# Fitting a minibinder to an ArsR-type domain

The surface this binder covers is a mixed one: helices bearing greasy side chains, short strands beside them, and a scattering of charged groups. It belongs to an HTH arsR-type domain-containing protein from Micrococcaceae. The binder has 91 residues and three helices.

Target sequence: MPLSLVLHCLLFQTRRLGGECSRTFKPTFRAIDNGKQLAADITAARDRWKDSIKARRDAAAWKIADLLARQPVVNAQLLESRLGLAPATIWRQMQVLEDAGVVQGFDKFKRGRHWRSDEILKALDAFADRSGSPH

Starting binder: DEEDEDEEETEEERELRELILAAFQPFSQWLGRALDLLQKLIANDGGDNPKDLANAAHLLATFASSWKRFRKFAKKYSKKHGPTFFIIFIA

This is the structural model for those sequences.
């Protein structure tokens, strides 16, 4: 099966995450506790970033870091559209974030390079693993 | 060839790159809404609105299921096509 068809199927499934669900009237405390732990893990990562980012208070790096807590995989186009940043600014600020350990560049393409936040992605993985352990 | 020129992205690689970002958009919107609801529940000293609590629990549960499926797919694909395409999903 072509990869693009598989990803399209997964994309359609993830698109349904935005749907409403008023059928769940009695949320489990376990789901909420798992969510609170996820929020705490993300907050802890952001707190560590405050100490590791070496940038002026008005630098775009801080806006990008705030976005990463909610969008842990980015490229330059997304940063341009979401934050209104010029490409040269994005490149410099992403280098600041990479030096601080906030993001990692991970592909071979000079145009359309992607960055990720390992800390946020690991928090999501841990959250999902806790949610798959019924009690 | 002899020059260290930039590797040209194939059509399949470009399509995959675009699909990766598209797949993350619903996750990001979902994550933001769930965290906003959780913050409201925490700020209201344990959450007094049952609708917000139910919505947050539902969003968290559906995200966890979809994320695990997406992660399993990414691991399988990375082994077949190399880690560059799915390295962001390696746990």
């Amino acid at each position: 099966m072509p990869l693009s068809l598989v990803l399209h199927c997964l994309l359609f499934q993830t698109r349904r995450l935005g749907g409403e669900c008023s059928r769940t009237f009695k949320p489990t405390f376990r789901a909420i506790d798992n969510g609170k732990q996820l929020a705490a893990d993300i907050t802890a990562a952001r707190d560590r970033w405050k100490d590791s980012i070496k940038a002026r208070r008005d630098a775009a790096a801080w806006k990008i870091a705030d976005l990463l807590a909610r969008q842990p995989v980015v490229n330059a186009q997304l940063l341009e559209s979401r934050l209104g940043l010029a490409p040269a600014t994005i490149w410099r600020q992403m280098q600041v974030l990479e030096d601080a350990g906030v993001v990692q560049g991970f592909d071979k393409f000079k145009r359309g390079r992607h960055w990720r936040s390992d800390e946020i992605l690991k928090a999501l993985d841990a959250f999902a693993d806790r949610s798959g352990s019924p009690h | 060839d002899e020059e260290d020129e930039d590797e040209e992205e194939t059509e399949e690689e470009r399509e995959l790159r675009e699909l990766i970002l598209a797949a993350f958009q619903p996750f990001s919107q979902w994550l933001g809404r769930a965290l906003d609801l959780l913050q409201k529940l925490i700020a209201n000293d344990g959450g007094d609105n049952p609708k917000d609590l139910a919505n947050a629990a539902h969003l968290l549960a559906t995200f966890a299921s979809s994320w695990k499926r997406f992660r399993k797919f990414a691991k399988k694909y990375s082994k077949k096509h190399g880690p560059t395409f799915f390295i962001i999903f390696i746990a």

All structures and outcomes here are computed, and none is measured. Each round makes swaps in the binder and compares the result with the current lead, initially the starting design.

## Round 1: Asp6Ala/Leu21Val

The binder's loop residue Asp6 rests on target Lys110, while Leu21, in helix 1, lies against target Asn75 and His114. What happens to binding when both shrink?

Predicted binding stays put, and so does the lead. Ala6 only grazes target Lys108 and Phe109, and Val21 just reaches the leucine's partners. Binder Arg17 gains a salt bridge to target Asp107, perhaps offsetting the looser packing.

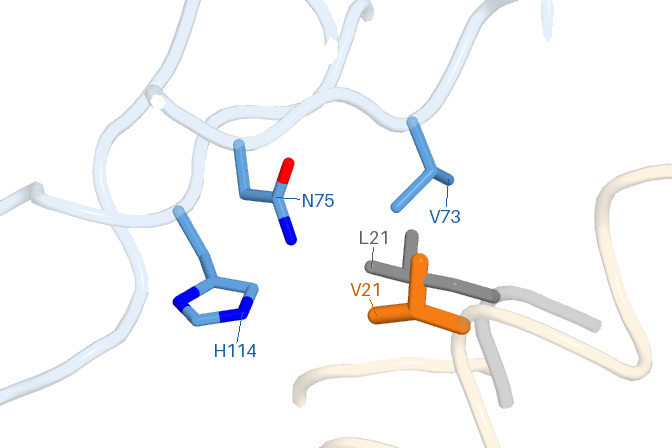
Leu21Val near target Val73, Asn75 and His114, with the old side chain gray, the new one orange and target residues blue. Here and below, any dashes link polar atoms that lie close in one sampled model; the discussion ignores those that don't recur across predictions.

## Round 2: Arg71Tyr

Binder Arg71, in helix 2, forms salt bridges with target Asp125 and Asp129. Does tyrosine here count as a gain?

No, it loses predicted binding and is dropped. The model cannot place this variant reliably. Tyrosine has no positive charge to offer the aspartates, a plausible cause.

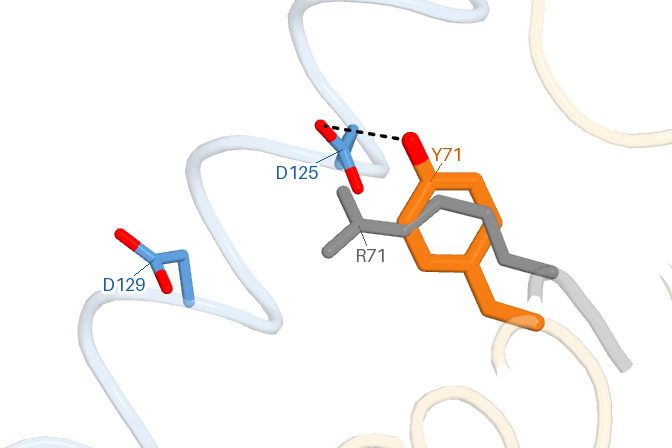
Arg71Tyr with target Asp125 and Asp129.

## Round 3: Arg17Lys/Leu21Phe

In binder helix 1, Arg17 leans on target His114, and Leu21 on Asn75 and His114. Is this pair of swaps likely to hurt?

No, it is predicted to help, and becomes the current lead. Lys17 keeps target His114 and forms a salt bridge with Asp107. Phe21 retains the leucine's partners and adds target Val73, Val74 and Leu78. The broad ring probably fills this patch better, though the swaps share the credit.

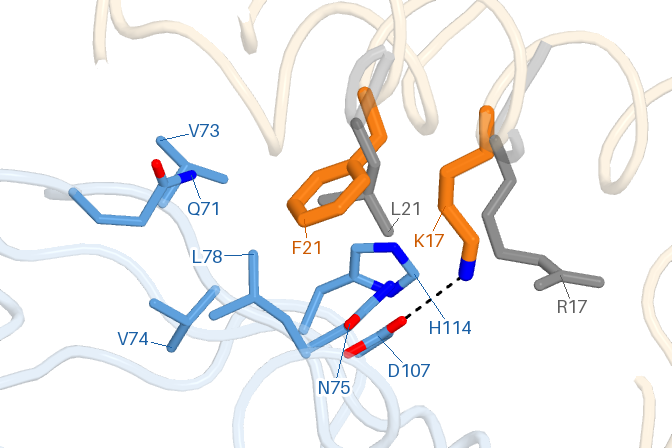
Arg17Lys/Leu21Phe near target Val73, Asn75, Leu78, Asp107 and His114, with the old binder overlaid on the new pose.

## Round 4: Glu3Arg/Leu31Phe

Binder Glu3 sits in a loop without a lasting partner; Leu31, in helix 1, meets target Arg70 and Leu124. Does the variant bind more or less tightly?

Less tightly, the model predicts, so it is set aside. Arg3 finds no partner either. Phe31 adds target Leu38 and Ile42, but binder Ser28 loses its hydrogen bond to target Gln71. The ring may crowd its neighbors, although the charge reversal could also matter.

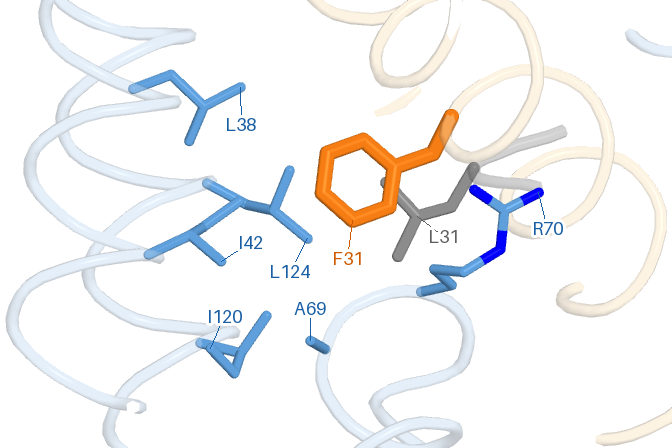
Leu31Phe among target Leu38, Ile42, Arg70 and Leu124.

## Round 5: Lys17His/Phe24Leu

In binder helix 1, Lys17 contacts target Asp107 and His114, and Phe24 covers target Pro72 and Val73. What do these swaps do to binding?

Predicted binding holds about level, and the lead stands. The binder repositions, with His17 trading the lysine's partners for target Phe109 and Leu24 keeping only Val73. The salt bridge at 17 appears dispensable in this combination.

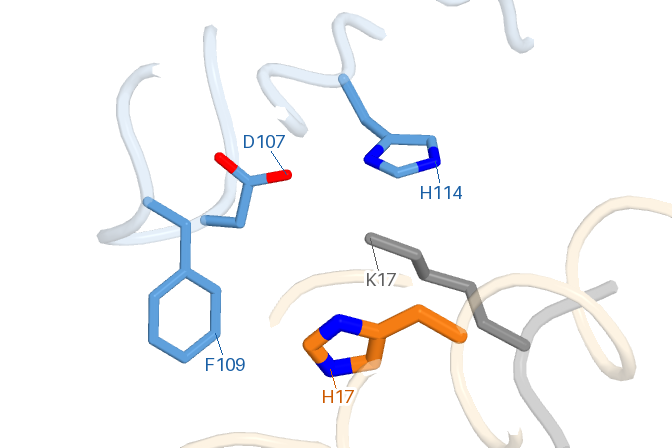
Lys17His with target Asp107, Phe109 and His114.

## Round 6: Leu60Arg

Binder Leu60, in helix 2, nestles against target Ile32, Gly35 and Phe127. Is arginine an upgrade?

No, predicted binding falls, and the leucine stays. The binder moves, leaving Arg60 against target Ala31, Phe127 and Ser131. A long, charged side chain probably fits poorly in this largely nonpolar spot.

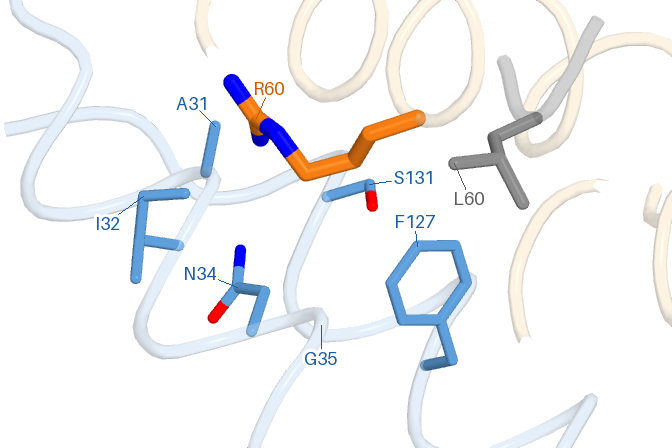
Leu60Arg near target Ala31, Ile32, Gly35, Phe127 and Ser131.

## Round 7: Phe63Trp/Arg71Tyr

In binder helix 2, Phe63 sits on target Leu124 and Phe127, and Arg71 pairs with target Asp125. Are these swaps likely to do harm?

Yes, a great deal by prediction, and both are discarded. No dependable pose emerges. Arg71Tyr already fared poorly alone; the larger tryptophan may add crowding, but its share is unclear.

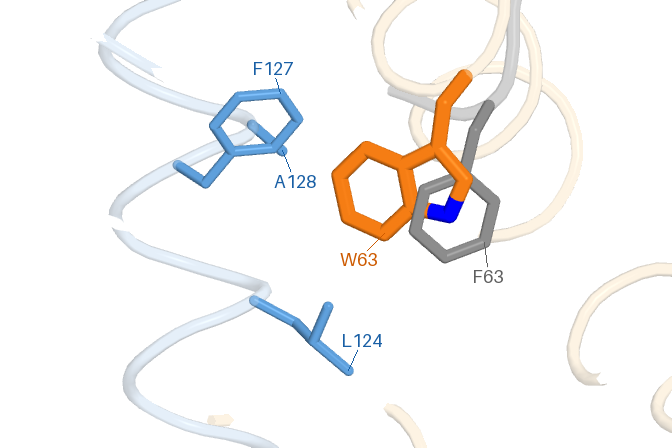
Phe63Trp with target Leu124, Phe127 and Ala128.

## Round 8: Glu7Pro/Ala54Gly

Neither binder Glu7, in the opening loop, nor Ala54, in helix 2, has a consistent target partner. Is the variant a tighter or a looser binder?

It is predicted to bind about equally, leaving the lead unchanged. Pro7 settles on target Phe109, while Gly54 stays clear. An extra contact from this loop seems to count for little here.

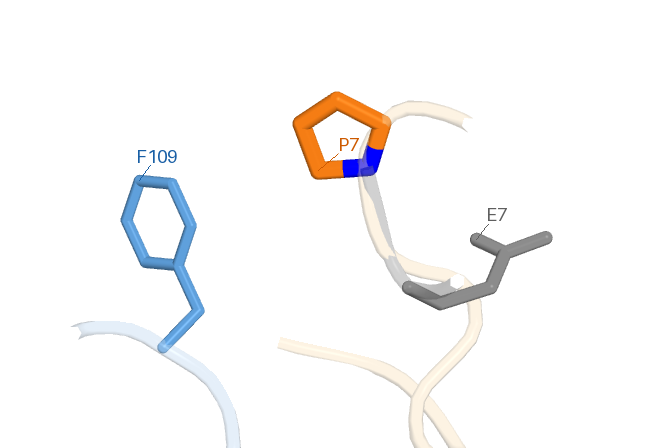
Glu7Pro beside target Phe109, with the old binder overlaid on the new pose.

## Round 9: Ala64Tyr

Binder Ala64, in helix 2, sits close against target Phe127 and Ala128. What happens with tyrosine in its place?

Predicted binding drops sharply, so alanine remains. Tyr64 adds target Ser131 and a hydrogen bond to the Ala128 backbone, but the binder shifts and helix 1 loses contacts with target Arg70 and Gln71. The ring probably wedges into a space suited to something small.

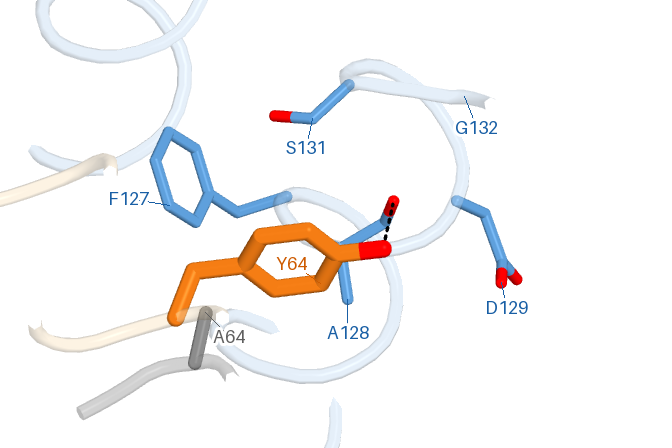
Ala64Tyr near target Phe127, Ala128 and Ser131.

## Round 10: Phe24Tyr

Binder Phe24 lies over target Pro72 and Val73. Should adding a hydroxyl be considered a gain?

Yes, it gains predicted binding and takes over as the current lead. Tyr24 still covers target Val73, and now hydrogen bonds to its backbone and to Gln71. Leucine was tolerated in round 5, so the benefit likely comes from adding polar bonds to nonpolar packing.

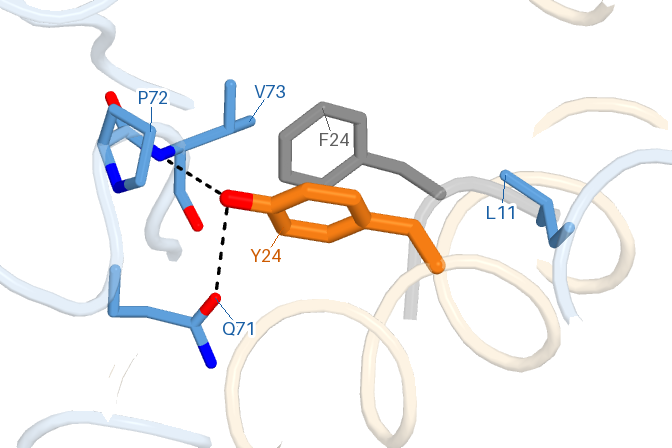
Phe24Tyr with target Gln71, Pro72 and Val73.

## Round 11: Ala91Gln

Ala91, at the binder's C terminus, touches target Leu121 and Lys122. Is glutamine likely to be harmful?

No, it is predicted to be beneficial, and this becomes the current lead. Gln91 only brushes target Asp118, Leu121, Lys122 and Asp125. Farther away, binder Ser28 gains a hydrogen bond to the target's Arg70 backbone, and binder Leu31 trades target Arg70 and Leu124 for Leu38 and Phe127. The glutamine's own contacts do not explain the improvement.

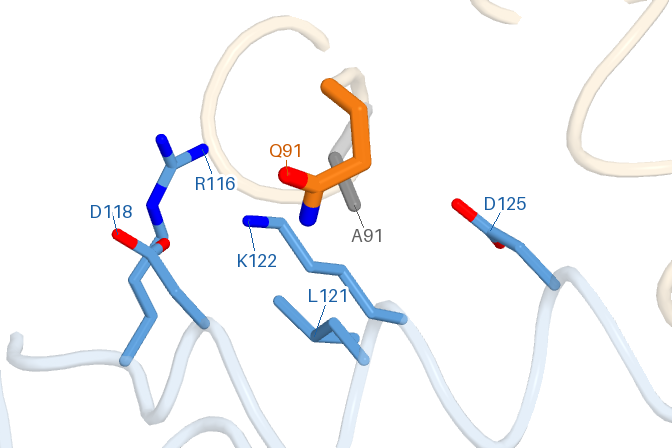
Ala91Gln near target Asp118, Leu121, Lys122 and Asp125.

## Round 12: Glu9Asn/Asp45Gly

Binder Glu9 and Asp45 are loop residues with no firm hold on the target. Is binding stronger or weaker without these acids?

Far weaker, in the prediction, and the pair is rejected. Neither replacement engages the target, yet binder Ser28 and Leu31 lose the contacts they just gained. Any effect seems indirect, and this round cannot separate the swaps.

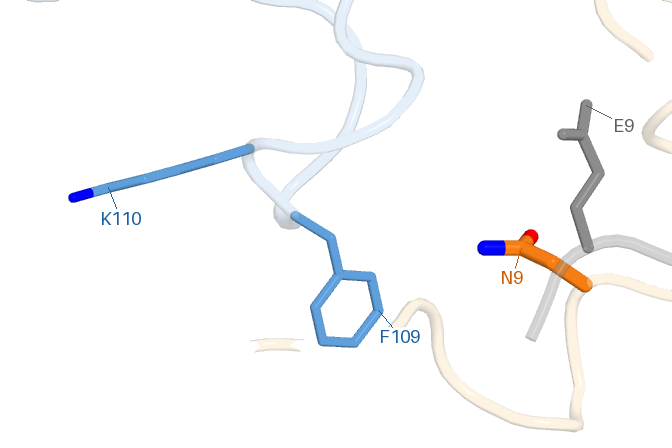
Glu9Asn with target Phe109 and Lys110.

## Round 13: Leu60Phe/Phe73Trp

In binder helix 2, Leu60 meets target Gly35 and Phe127, and Phe73 meets target Leu3, Val6 and Leu10. What comes of enlarging both?

Predicted binding falls steeply, and the lead stands. Phe60 adds target Ala31, but Trp73 has no stable partner, and the displaced binder loses helix 1 contacts with target Ser4, Leu7 and Leu11. Either ring may be too bulky.

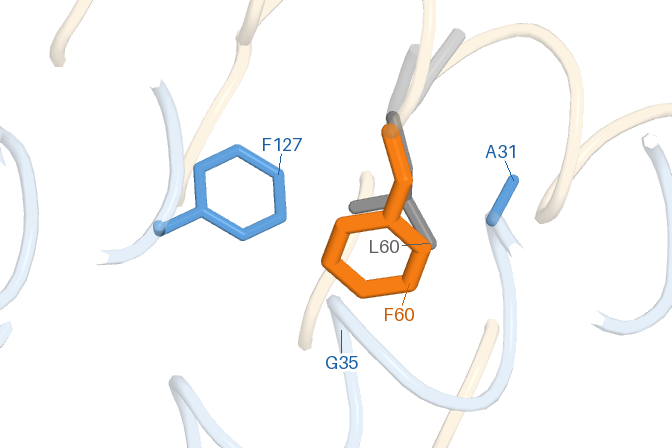
Leu60Phe near target Ala31, Gly35 and Phe127, with the old binder overlaid on the new pose.

## Round 14: Leu53Ile

Binder Leu53, early in helix 2, rests on target Ile32. Does its isomer bring a gain?

No, the prediction is neutral, and leucine is retained. Ile53 only skims target Ile32, suggesting that a snug fit matters little at this edge.

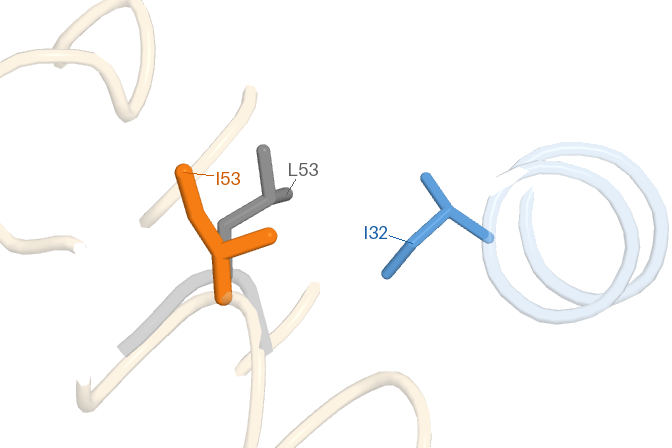
Leu53Ile beside target Ile32.

## Round 15: Ala54Leu

Binder Ala54, in helix 2, makes no lasting contact with the target. Is a larger side chain likely to hurt?

No, it is expected to be neutral, and the lead is unchanged. Leu54 just reaches target Thr28. Glycine was also tolerated in round 8, so this position probably lies outside the tightly packed interface.

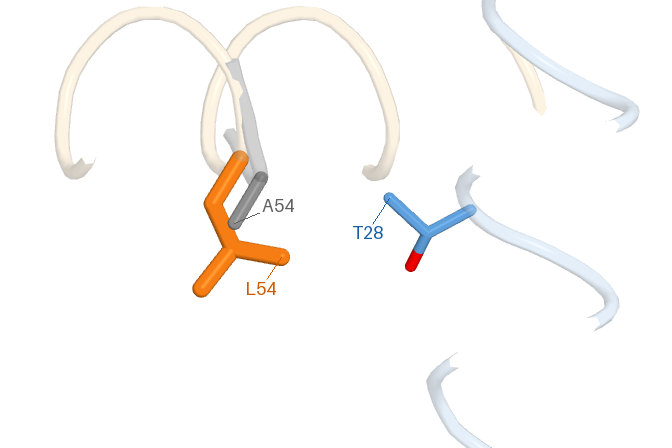
Ala54Leu beside target Thr28.

## Round 16: Pro50Glu

Binder Pro50, at the start of helix 2, has no regular target partner. Does glutamate tighten or loosen binding?

It loosens predicted binding and is not kept. Glu50 also stays clear, while binder Trp30 loses target Phe12 and binder Leu31 loses target Leu38 and Phe127. Proline may help set the helix's geometry, but direct contacts offer no explanation.

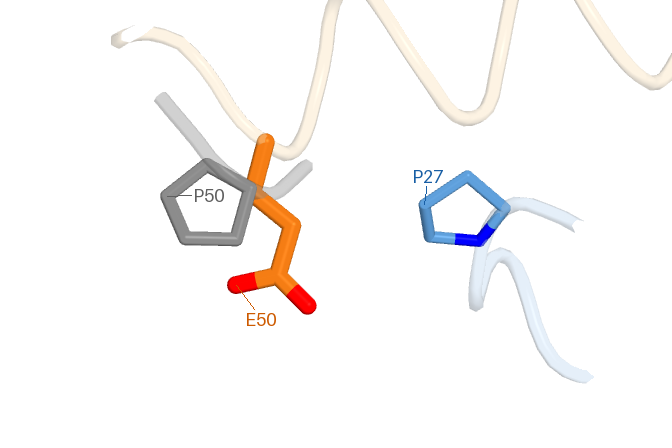
Pro50Glu near target Pro27.

## Round 17: Leu35Phe

Binder Leu35, in helix 1, lies against target Leu38. What does a ring do here?

Predicted binding decreases, so the lead stands. Phe35 reaches target Ala39, Ile42 and Arg70, but binders' neighboring residues give up contacts: Leu31 with target Leu38, and Ser28 with the target's Arg70 backbone. The extra bulk may disturb the fit along this helix.

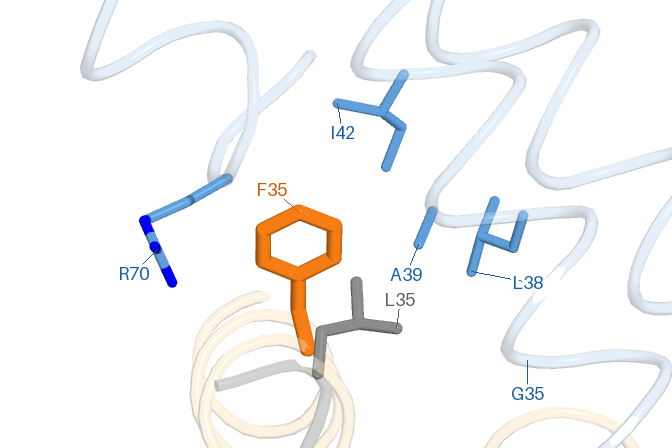
Leu35Phe among target Leu38, Ala39, Ile42 and Arg70.

## Round 18: Glu9Asn

Binder Glu9, in the opening loop, has no steady partner. Is asparagine a gain when it comes alone?

No, it loses a great deal of predicted binding and is dropped. Asn9 merely grazes target Asp107 and Phe109, and binder Ser28 and Leu31 change as in round 12. This swap thus suffices for a loss of that size. Attraction to nearby target lysines might be involved, but the contacts leave the cause open.

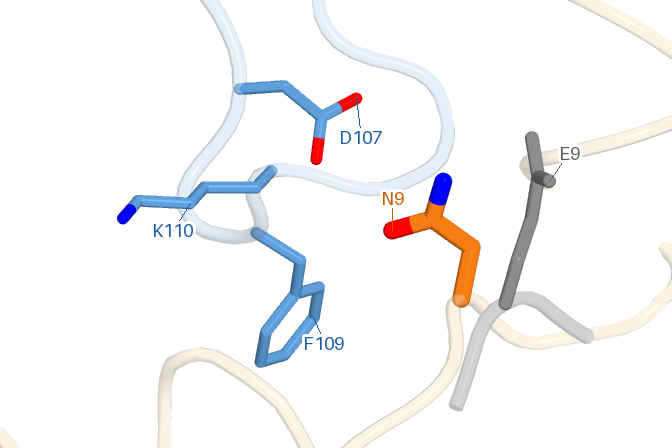
Glu9Asn near target Asp107, Phe109 and Lys110.

## Round 19: Gln25Gly/Phe63Tyr

Binder Gln25, in helix 1, lightly touches target Gln71 and Leu78; Phe63, in helix 2, now rests on target Phe12. Are these swaps likely to be harmful?

Yes, severely so in the prediction, and neither is kept. The model finds no trustworthy placement. Glycine can destabilize a helix, and a hydroxyl may be unwelcome among nonpolar neighbors, so either could be responsible.

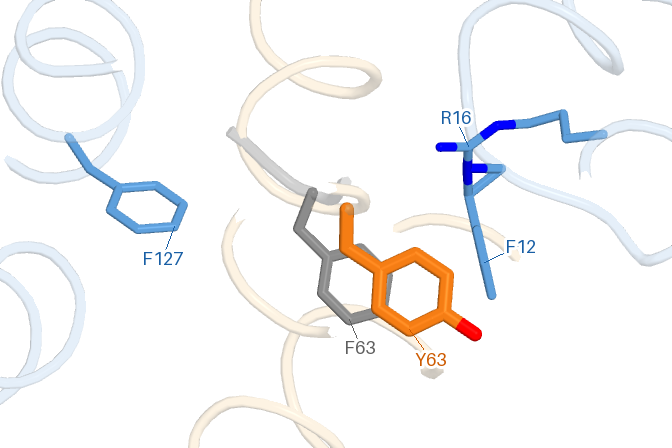
Gln25Gly/Phe63Tyr at position 63, near target Phe12, Arg16 and Phe127, with the variant overlaid on the earlier design's pose.

## What the predictions favor

The best design is the lead from round 11, carrying Arg17Lys/Leu21Phe/Phe24Tyr/Ala91Gln. Its predicted binding is far better than the starting design's, and its interface is modelled with confidence.

Best binder: DEEDEDEEETEEERELKELIFAAYQPFSQWLGRALDLLQKLIANDGGDNPKDLANAAHLLATFASSWKRFRKFAKKYSKKHGPTFFIIFIQ

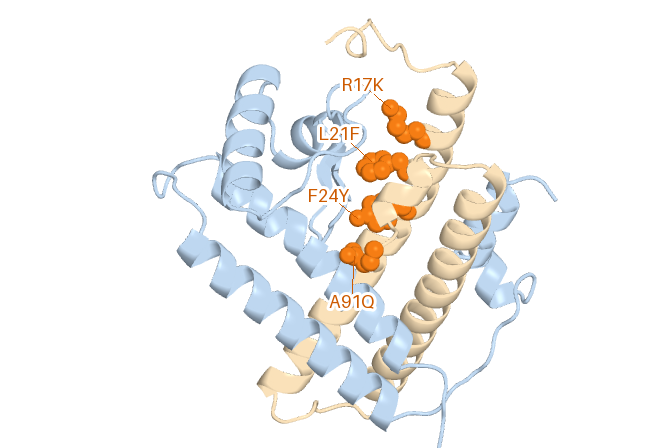
The final complex, with the target pale blue, the binder pale orange and side chains that differ from the start as orange spheres.

Around target Val73 and His114, the predictions favor aromatics: binder Phe21, introduced together with Lys17, for broad packing, and Tyr24 for packing plus a backbone hydrogen bond. Nearby, the backbone of binder Ile87, Ile88 and Ile90 hydrogen bonds to target Arg116, though no round tests those positions.

Against the target's helices, they favor nonpolar side chains of the existing size: binder Leu31, Leu35 and Leu60, a small Ala64, and Phe63 and Phe73. Binder Arg71 supplies a positive charge for target Asp125, beside Trp67, while binder Ser28 and Asp36 meet the polar groups of target Arg70 and Gln71. Binder positions 53 and 54 look forgiving, and Gln91, Glu9 and Pro50 are preferred despite little direct contact.

The predictions argue against extra bulk at binder positions 35 and 64, arginine at 60 and tyrosine at 71. Larger rings at 31, 60, 63 and 73 are suspect too, though each came with a second swap. On this target, a side chain that gains contacts of its own can still cost the binder its fit elsewhere.